Biochemist: The target is a cupin type-2 domain-containing protein from Chloroflexota, with this sequence: MKKLKATIHKFSGHWPLKLRWENQRSRDYHASHVSSVSETWLIGKPEGAENFAMRYYKVGEEGFSRKEQHPYDHGILILHGQGLVHLGDSDHPISQGDVVYIPADMEHQLINTSQEPLGFLCIIPARREKNGAVVWADENIVFD

The starting design is a 68-residue minibinder: QLSEEEKKEILEGIEELKEALKKSKSLSDRAIIKILIRKLARIYRGELKVSEETRQKILTEARKQANQ

Computed backbone of the complex, before any changes:
């Protein structure tokens, strides 16, 4: 019989610009663009997540993520700030409260067009099969 | 302090980006080009201090944007 265990990461920061959680795993997300992006994992392998992971991204002033595409979809909720999102062949303004769904294999990039940080939650699959083995999305990430 | 050679490299990157901006049609590409111009200008003026590695990554991205 599996034993069920839930996790609570208590919020210990300050809205909207100093978001922190107890037991958070954070790192500088090193995009090739020197983009001032940090990544905080809130739900992943240590929590026993089987289906989805949840991360908080903070894109600093005049920062941007890499232009990427992946064989999985993304769910995004903009927590604070504003900017642009590149989605396939079009670009869209985004701001606090907006929700973005990014289908698998769609090229995307988030761009902070303001002087305030752009912060968002990003939900992705927790794990995937690769060469007959299960690989977690946070496998081998080195956190600060 | 930046050397004169480093300053020249930065100014060349800015000029390439300005030329790319004249031809760019995409809202996202234009936003990124403008961001890179501003970062390079601040580095040139000494208003933004970055490592040599970071400066080179910015210049590499600038050249990539300019050649799209």
């Amino acid at each position: 019989m599996k034993k069920l265990k839930a996790t609570i990461h208590k919020f210990s920061g300050h809205w909207p610009l100093k978001l922190r959680w107890e037991n958070q795993r954070s790192r500088d997300y090193h995009a090739s663009h020197v983009s001032s992006v940090s990544e905080t994992w809130l739900i992943g392998k240590p929590e026993g997540a089987e289906n989805f992971a949840m991360r908080y991204y903070k894109v600093g002033e005049e920062g941007f993520s890499r232009k990427e595409q992946h064989p999985y979809d993304h769910g995004i909720l903009i927590l604070h700030g504003q900017g642009l999102v590149h989605l396939g062949d079009s670009d869209h303004p985004i701001s606090q409260g907006d929700v973005v769904y990014i289908p698998a294999d769609m090229e995307h990039q988030l761009i902070n067009t303001s002087q305030e940080p752009l912060g968002f939650l990003c939900i992705i699959p927790a794990r995937r099969e690769k060469n007959g083995a299960v690989v977690w999305a946070d496998e081998n990430i080195v956190f600060d | 302090q930046l050397s004169e050679e480093e300053k020249k490299e930065i100014l060349e990157g800015i000029e390439e980006l300005k030329e790319a901006l004249k031809k760019s049609k995409s809202l996202s590409d234009r936003a990124i080009i403008k961001i890179l111009i501003r970062k390079l200008a601040r580095i040139y003026r000494g208003e933004l201090k970055v490592s040599e590695e970071t400066r080179q990554k910015i210049l590499t991205e600038a050249r990539k944007q300019a050649n799209q």

How does it sit?

Structural biologist: These structures and binding effects all come from calculation, not experiment. I'll flag target residues as such; the rest are the binder's. Ser26, in a loop, and Leu27 and Ser28, which open helix 2, hydrogen-bond to target Asp91. Along that helix, Ile32, Ile35 and Leu36 gather around target Phe64, with Ile32 also reaching target Ile111. Asp29 forms a salt bridge with target Lys67, and Arg38 with target Glu62, whose backbone hydrogen-bonds to Lys39. From helix 3, Ile58 meets target Val34 and Glu61 rests against target Phe64.

Biochemist: What does the first candidate, p.Leu27Pro+p.Ile58Leu, do?

Structural biologist: Computed binding is about unchanged, so the starting design remains the parent sequence. Proline still touches target Asp91 but, lacking an amide hydrogen, gives up the backbone hydrogen bond. Leu58 meets target Val34 just as isoleucine does.

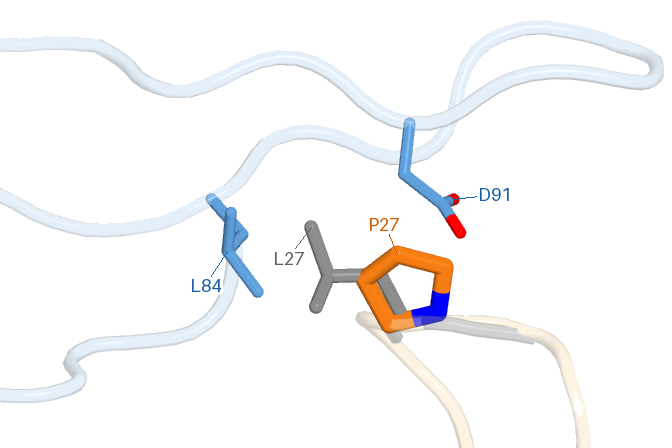
p.Leu27Pro near target Leu84 and Asp91, with the old side chain gray, the new one orange and target residues blue. In every panel, a dashed line is a polar contact in that particular model; the text counts only contacts that most of the models share.

Biochemist: And p.Lys39Phe+p.Glu61Asn?

Structural biologist: It is inferior by the score, and we drop it. Phe39 lies against target Val34 and cannot make lysine's hydrogen bond to the target Glu62 backbone. Asn61 leaves target Phe64 and only grazes target His33, while Ile58 shifts from target Val34 to His33. Either mutation could be responsible.

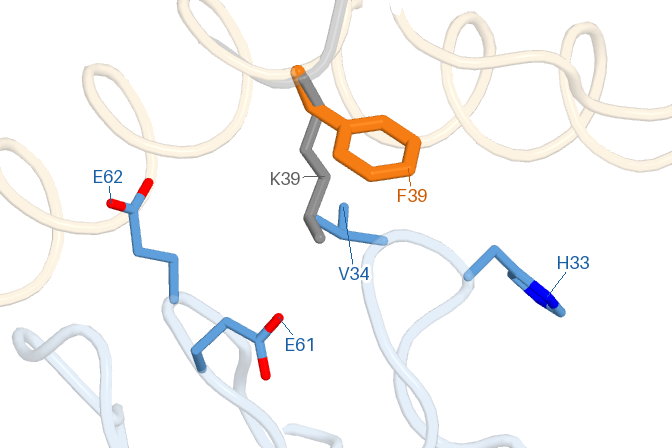
p.Lys39Phe with target His33, Val34, Glu61 and Glu62.

Biochemist: What about p.Leu27Met?

Structural biologist: It is predicted to be harmless, with no real gain, so the parent sequence stands. Methionine keeps the backbone bond to target Asp91 and also reaches target Leu84 and Pro93, but Leu36 loses target Phe64. Those changes may cancel.

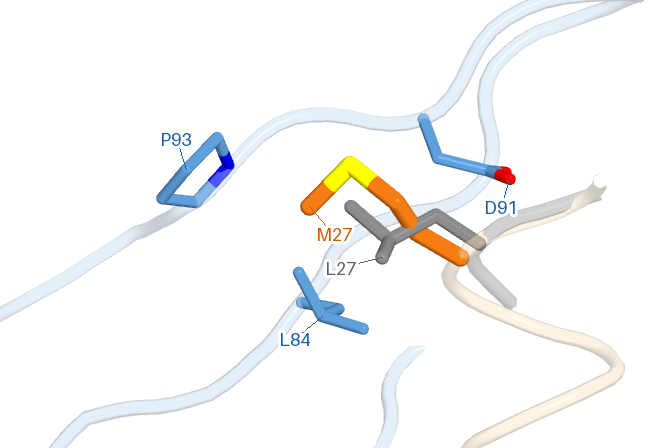
p.Leu27Met with target Leu84, Asp91 and Pro93.

Biochemist: How does p.Arg38Lys fare?

Structural biologist: Computed binding goes up, and this becomes the parent sequence. Lysine preserves arginine's salt bridge to target Glu62 and also nestles against that residue. The shorter side chain probably fits more closely while delivering the same charge.

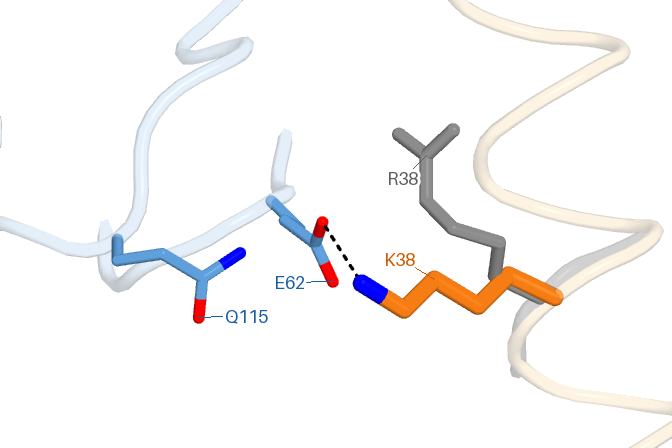
p.Arg38Lys with target Glu62 and Gln115.

Biochemist: Next is p.Glu6Gln+p.Leu36Trp.

Structural biologist: The calculation favors it, and both mutations carry forward. Position 6, in helix 1, has no lasting target contact either way. Where leucine meets only target Phe64, tryptophan spans target Val34 and Phe64. Ile35 gains target Gly63, and Lys57 and Ile58 gain target His33. Meanwhile Lys38 fits less closely against target Glu62, Lys39 loses its bond to that backbone, and Glu61 leaves target Phe64. A broad ring joining hydrophobic residues from separate target loops is a plausible cause, though the mutations aren't separated.

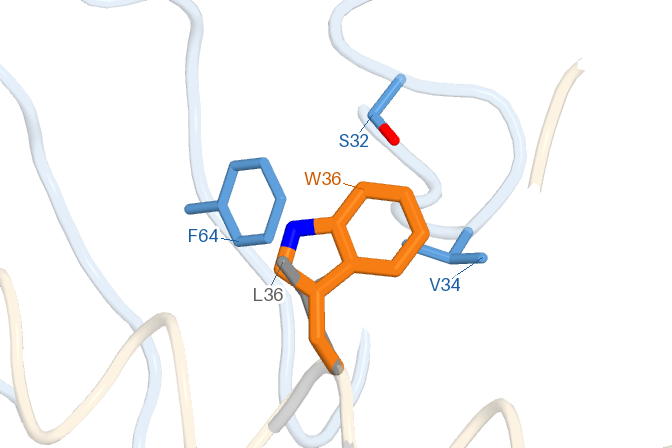
p.Leu36Trp with target Ser32, Val34 and Phe64.

Biochemist: Then p.Ser26Ala+p.Trp36Tyr?

Structural biologist: This is predicted to boost binding, giving a new parent sequence. Ser26 by now only brushes target Asp91, as does alanine. Tyrosine covers target Val34 and Phe64 as tryptophan does. Lys39 gains a hydrogen bond to the target Val34 backbone, and Glu61 trades a hydrogen bond to target Ser32 for close contact with it. The smaller ring may let its neighbors settle, but Ala26 could contribute too.

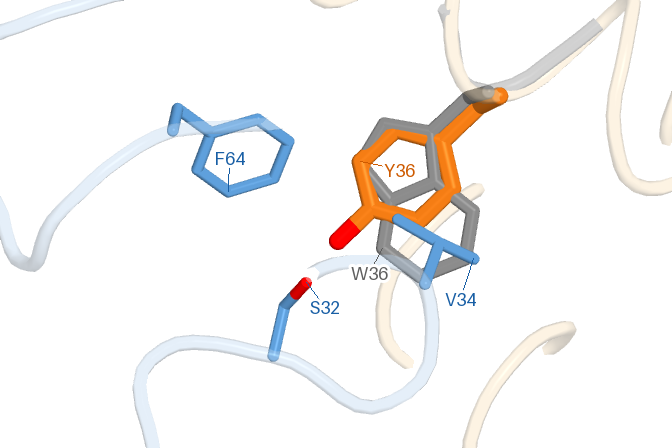
p.Trp36Tyr with target Ser32, Val34 and Phe64.

Biochemist: What happens with p.Lys38Tyr+p.Glu61Ile?

Structural biologist: It is strongly disfavored by the calculation. In the parent sequence, Lys38 pairs with target Glu62, and Glu61 hydrogen-bonds to both the backbone and side chain of target His33. The candidate cannot be placed reliably, so its contacts are unknown. Removing both charged groups may leave it poorly anchored.

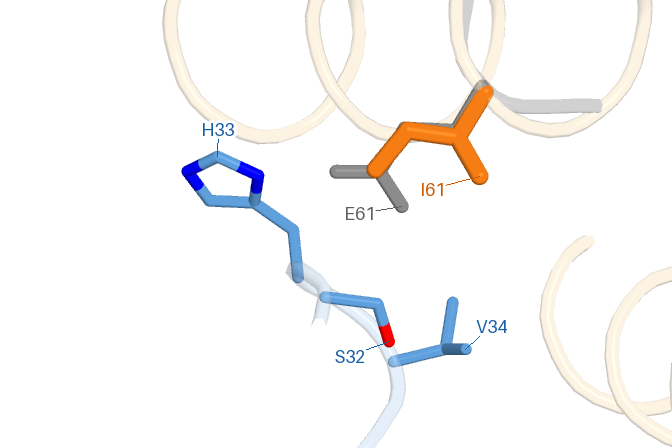
p.Glu61Ile laid onto the parent sequence's pose, with target Ser32, His33 and Val34.

Biochemist: And p.Tyr36Leu, restoring the original residue?

Structural biologist: Computed binding goes down sharply. Leucine touches target Val34 but no longer Phe64. Ile35 loses target Gly63, Lys39 its bond to target Val34, and Thr54 its contact with target His33. Glu61 returns to target Phe64 and Arg42 pairs with target Glu62, without compensating. This lone mutation shows that Tyr36 matters, probably because it spans both hydrophobic partners.

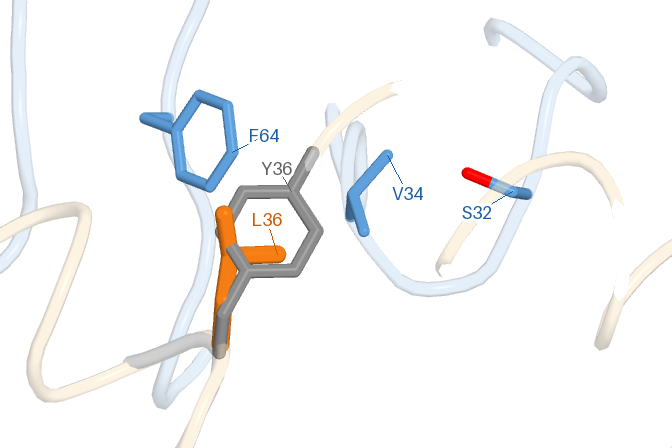
p.Tyr36Leu with target Ser32, Val34 and Phe64.

Biochemist: What does p.Glu61His do?

Structural biologist: It is predicted to be very harmful. Glutamate lies against target Ser32 and His33 and hydrogen-bonds to the latter, whereas histidine merely skims target His33. Thr54 also loses target His33, and Ile58 loses target Val34. A flexible carboxylate, a good hydrogen-bond acceptor, seems to secure helix 3 to this loop in a way the ring cannot.

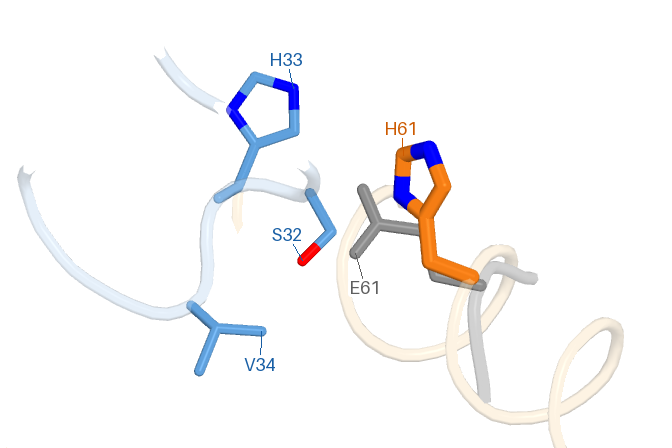
p.Glu61His with target Ser32, His33 and Val34.

Biochemist: How about p.Ala26Met+p.Ile35Tyr?

Structural biologist: That candidate is far inferior by the score. Met26 moves from target Asp91 to Ser90. Ile35 fits against target Glu62, Gly63 and Phe64; tyrosine gives up target Gly63, reaches target Val34 and Ser35, and hydrogen-bonds to the former's backbone. Despite further new contacts nearby, Leu27 loosens from target Asp91, Ile58 from target His33 and Glu61 from target Ser32. The added bulk at either position may shift the binder.

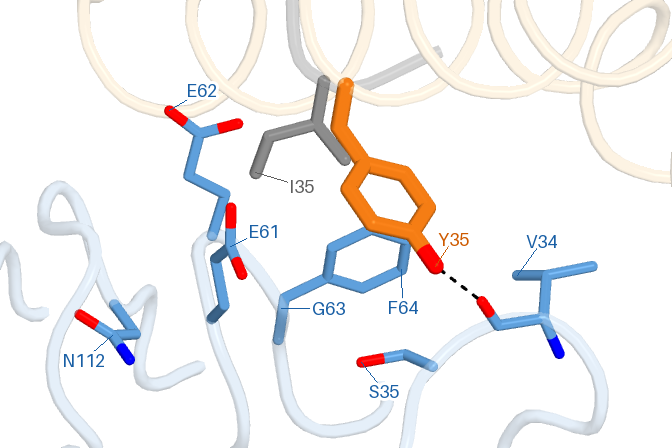
p.Ile35Tyr with target Val34, Ser35, Glu62, Gly63 and Phe64.

Biochemist: And p.Lys57Asn+p.Ile58Tyr, in helix 3?

Structural biologist: It is predicted to diminish binding. Both positions keep their partners, target His33 for 57 and target His33 and Val34 for 58. Asn57 even adds a hydrogen bond to target His33, and Lys39 regains target Glu62, though Thr54 loses target His33. The contacts don't readily explain the decline.

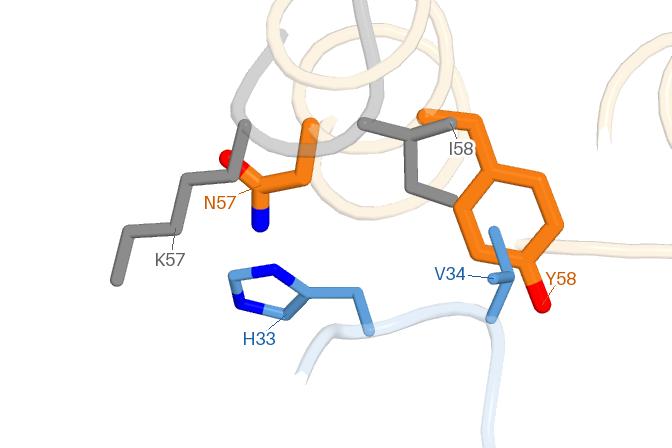
p.Lys57Asn+p.Ile58Tyr with target His33 and Val34.

Biochemist: What comes of p.Tyr36Asp+p.Glu61Leu?

Structural biologist: Computed binding goes far down. Asp36 abandons target Val34 and scarcely reaches Phe64, while Leu61 touches target His33 without glutamate's hydrogen bonds. Ile35 loses target Gly63, and Lys39 turns from target Val34 to Glu62. Salt bridges form from Asp29 to target Lys67 and from Arg42 to target Glu62. Both substitutions look mismatched, with charge facing a hydrophobic patch and hydrocarbon facing polar groups.

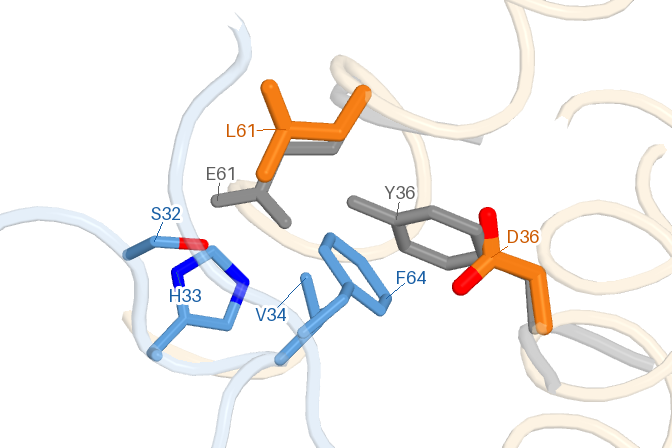
p.Tyr36Asp+p.Glu61Leu with target Ser32, His33, Val34 and Phe64.

Biochemist: And p.Ile32Phe+p.Tyr36Val?

Structural biologist: The calculation heavily disfavors it. Both positions keep target Phe64, but Phe32 loses target Ile111 and Val36 loses target Val34. Ile35 leaves target Gly63, and Glu61 loses its bond to the target His33 backbone, while Asp29 and Gln65 pick up target Lys67. Extra bulk at 32 apparently cannot replace reach at 36, and may cost something itself.

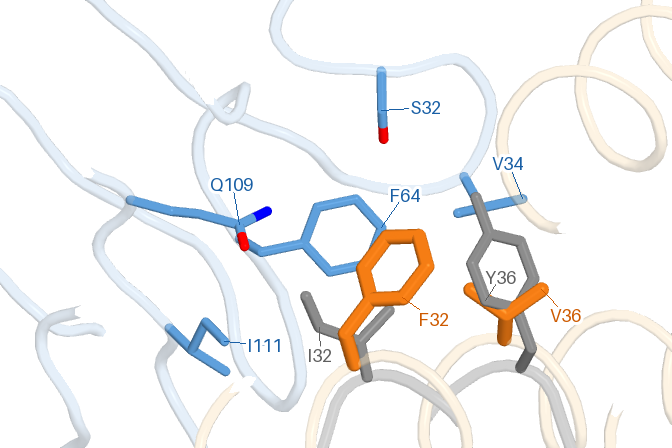
p.Ile32Phe+p.Tyr36Val with target Ser32, Val34, Phe64, Gln109 and Ile111.

Biochemist: What about p.Ala31Ile+p.Glu61Tyr?

Structural biologist: It is predicted to diminish binding greatly. Position 31, in helix 2, stays on the fringe of target Leu84, Ile111 and Thr113 with either residue. Tyr61 holds no stable contact, so glutamate's bonds to target His33 vanish, and Ile35 loses target Gly63. Asp29, Lys39 and Arg42 gain salt bridges. I suspect position 61, given the histidine result, but Ile31 isn't cleared.

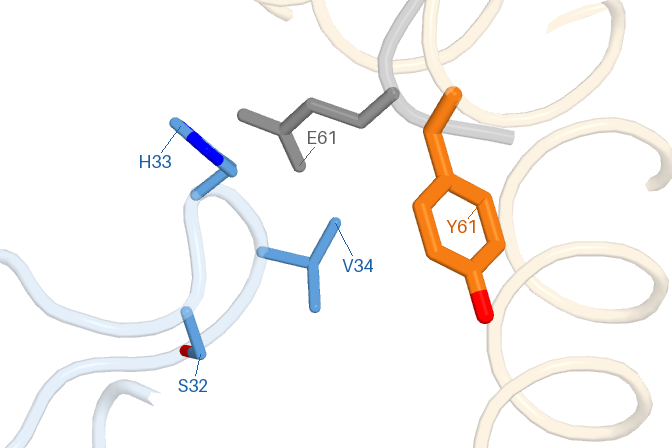
p.Glu61Tyr with target Ser32, His33 and Val34.

Biochemist: How does p.Tyr36Glu compare?

Structural biologist: By the score, it is much inferior. Glutamate loses target Val34 and hardly meets Phe64, presumably because a carboxylate suits that nonpolar surface poorly. Although Arg42 gains a salt bridge to target Glu62, Lys38 loses its own. Ile35 also leaves target Gly63, and Glu61 loses its bond to the target His33 backbone.

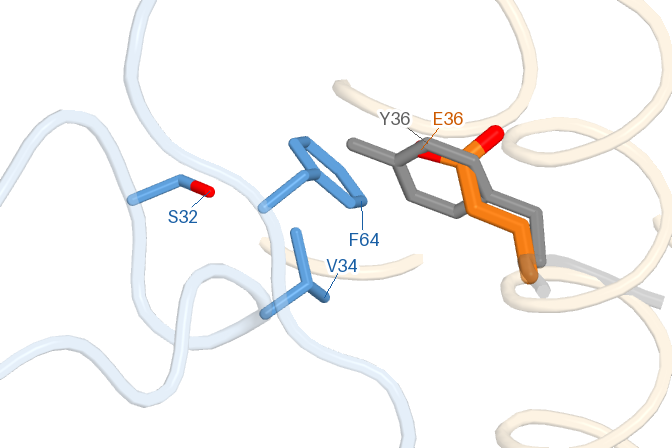
p.Tyr36Glu with target Ser32, Val34 and Phe64.

Biochemist: And p.Ala26Tyr+p.Ser28Tyr?

Structural biologist: The pair is predicted to be highly harmful. Tyr26 only glances off target Asp89 and Asp91, adding little over alanine. Tyr28 keeps the backbone bond to target Asp91 and leans on it and target His86, but loses serine's side-chain hydrogen bond. A small hydroxyl may suit that carboxylate better, though the blame can't be divided.

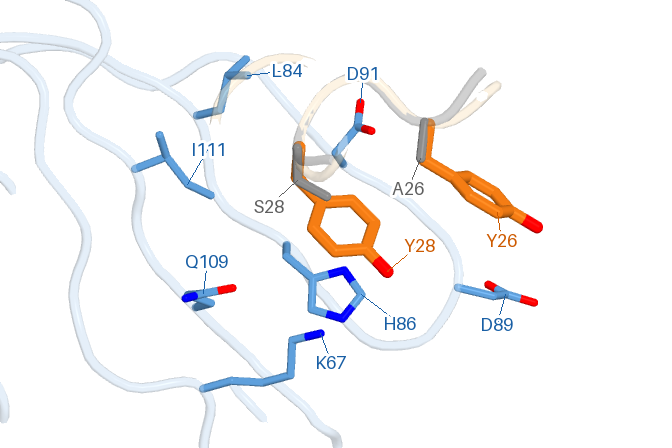
p.Ala26Tyr+p.Ser28Tyr with target Leu84, His86, Asp89 and Asp91.

Biochemist: What does p.Tyr36Phe+p.Ile58Asn do?

Structural biologist: Computed binding goes down steeply. Phe36 keeps target Phe64 but loses Val34, and Asn58 keeps target Val34 but loses His33. Arg42 pairs with target Glu62, Ile35 leaves target Gly63, and Glu61 loses target Ser32 and its bond to the target His33 backbone. Tyrosine's hydroxyl, isoleucine's hydrophobic bulk, or both may matter.

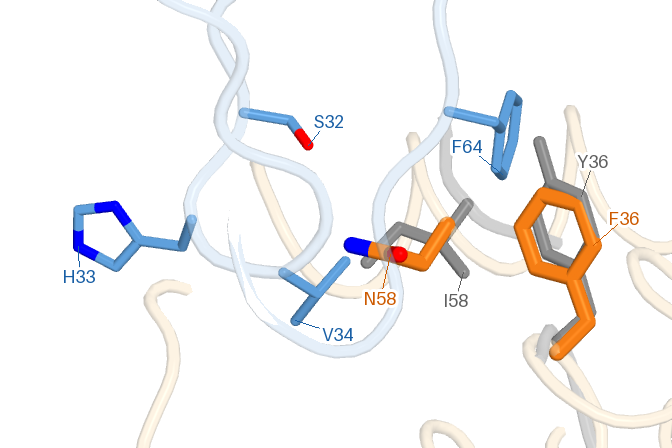
p.Tyr36Phe+p.Ile58Asn with target Ser32, His33, Val34 and Phe64.

Biochemist: Which design comes out on top?

Structural biologist: The sixth candidate, which is p.Glu6Gln+p.Ser26Ala+p.Leu36Tyr+p.Arg38Lys relative to the start. It is far superior to the starting design by the score, and its interface is confidently predicted. Its sequence is: QLSEEQKKEILEGIEELKEALKKSKALSDRAIIKIYIKKLARIYRGELKVSEETRQKILTEARKQANQ

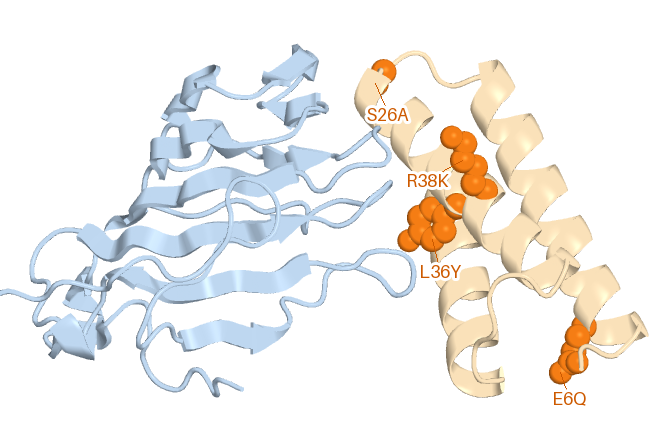
The final complex, with the target pale blue, the binder pale orange and side chains that differ from the start as orange spheres.

Biochemist: So what does this target want from a binder?

Structural biologist: The predictions favor tyrosine at 36, spanning target Val34 and Phe64, and glutamate at 61, hydrogen-bonded to target His33. They also prefer lysine to arginine at 38, opposite target Glu62. Single mutations support each of these.

With less certainty, since the evidence comes from paired mutations, they favor keeping branched hydrophobic residues at 32 and 35 around target Phe64 and at 58 beside target His33 and Val34. The same goes for Lys39 at the target Val34 backbone and Ser28 at target Asp91. Thr54 and Lys57 complete the cover of target His33, and position 27 appears tolerant.

The calculations argue against leucine or acidic residues in place of Tyr36, against replacing Glu61, and tentatively against large rings at 26, 28, 32, 35 and 58. Extra salt bridges from Asp29 or Arg42 appear repeatedly in disfavored candidates, so they seem no substitute for a close fit to the target loops carrying His33, Val34 and Phe64.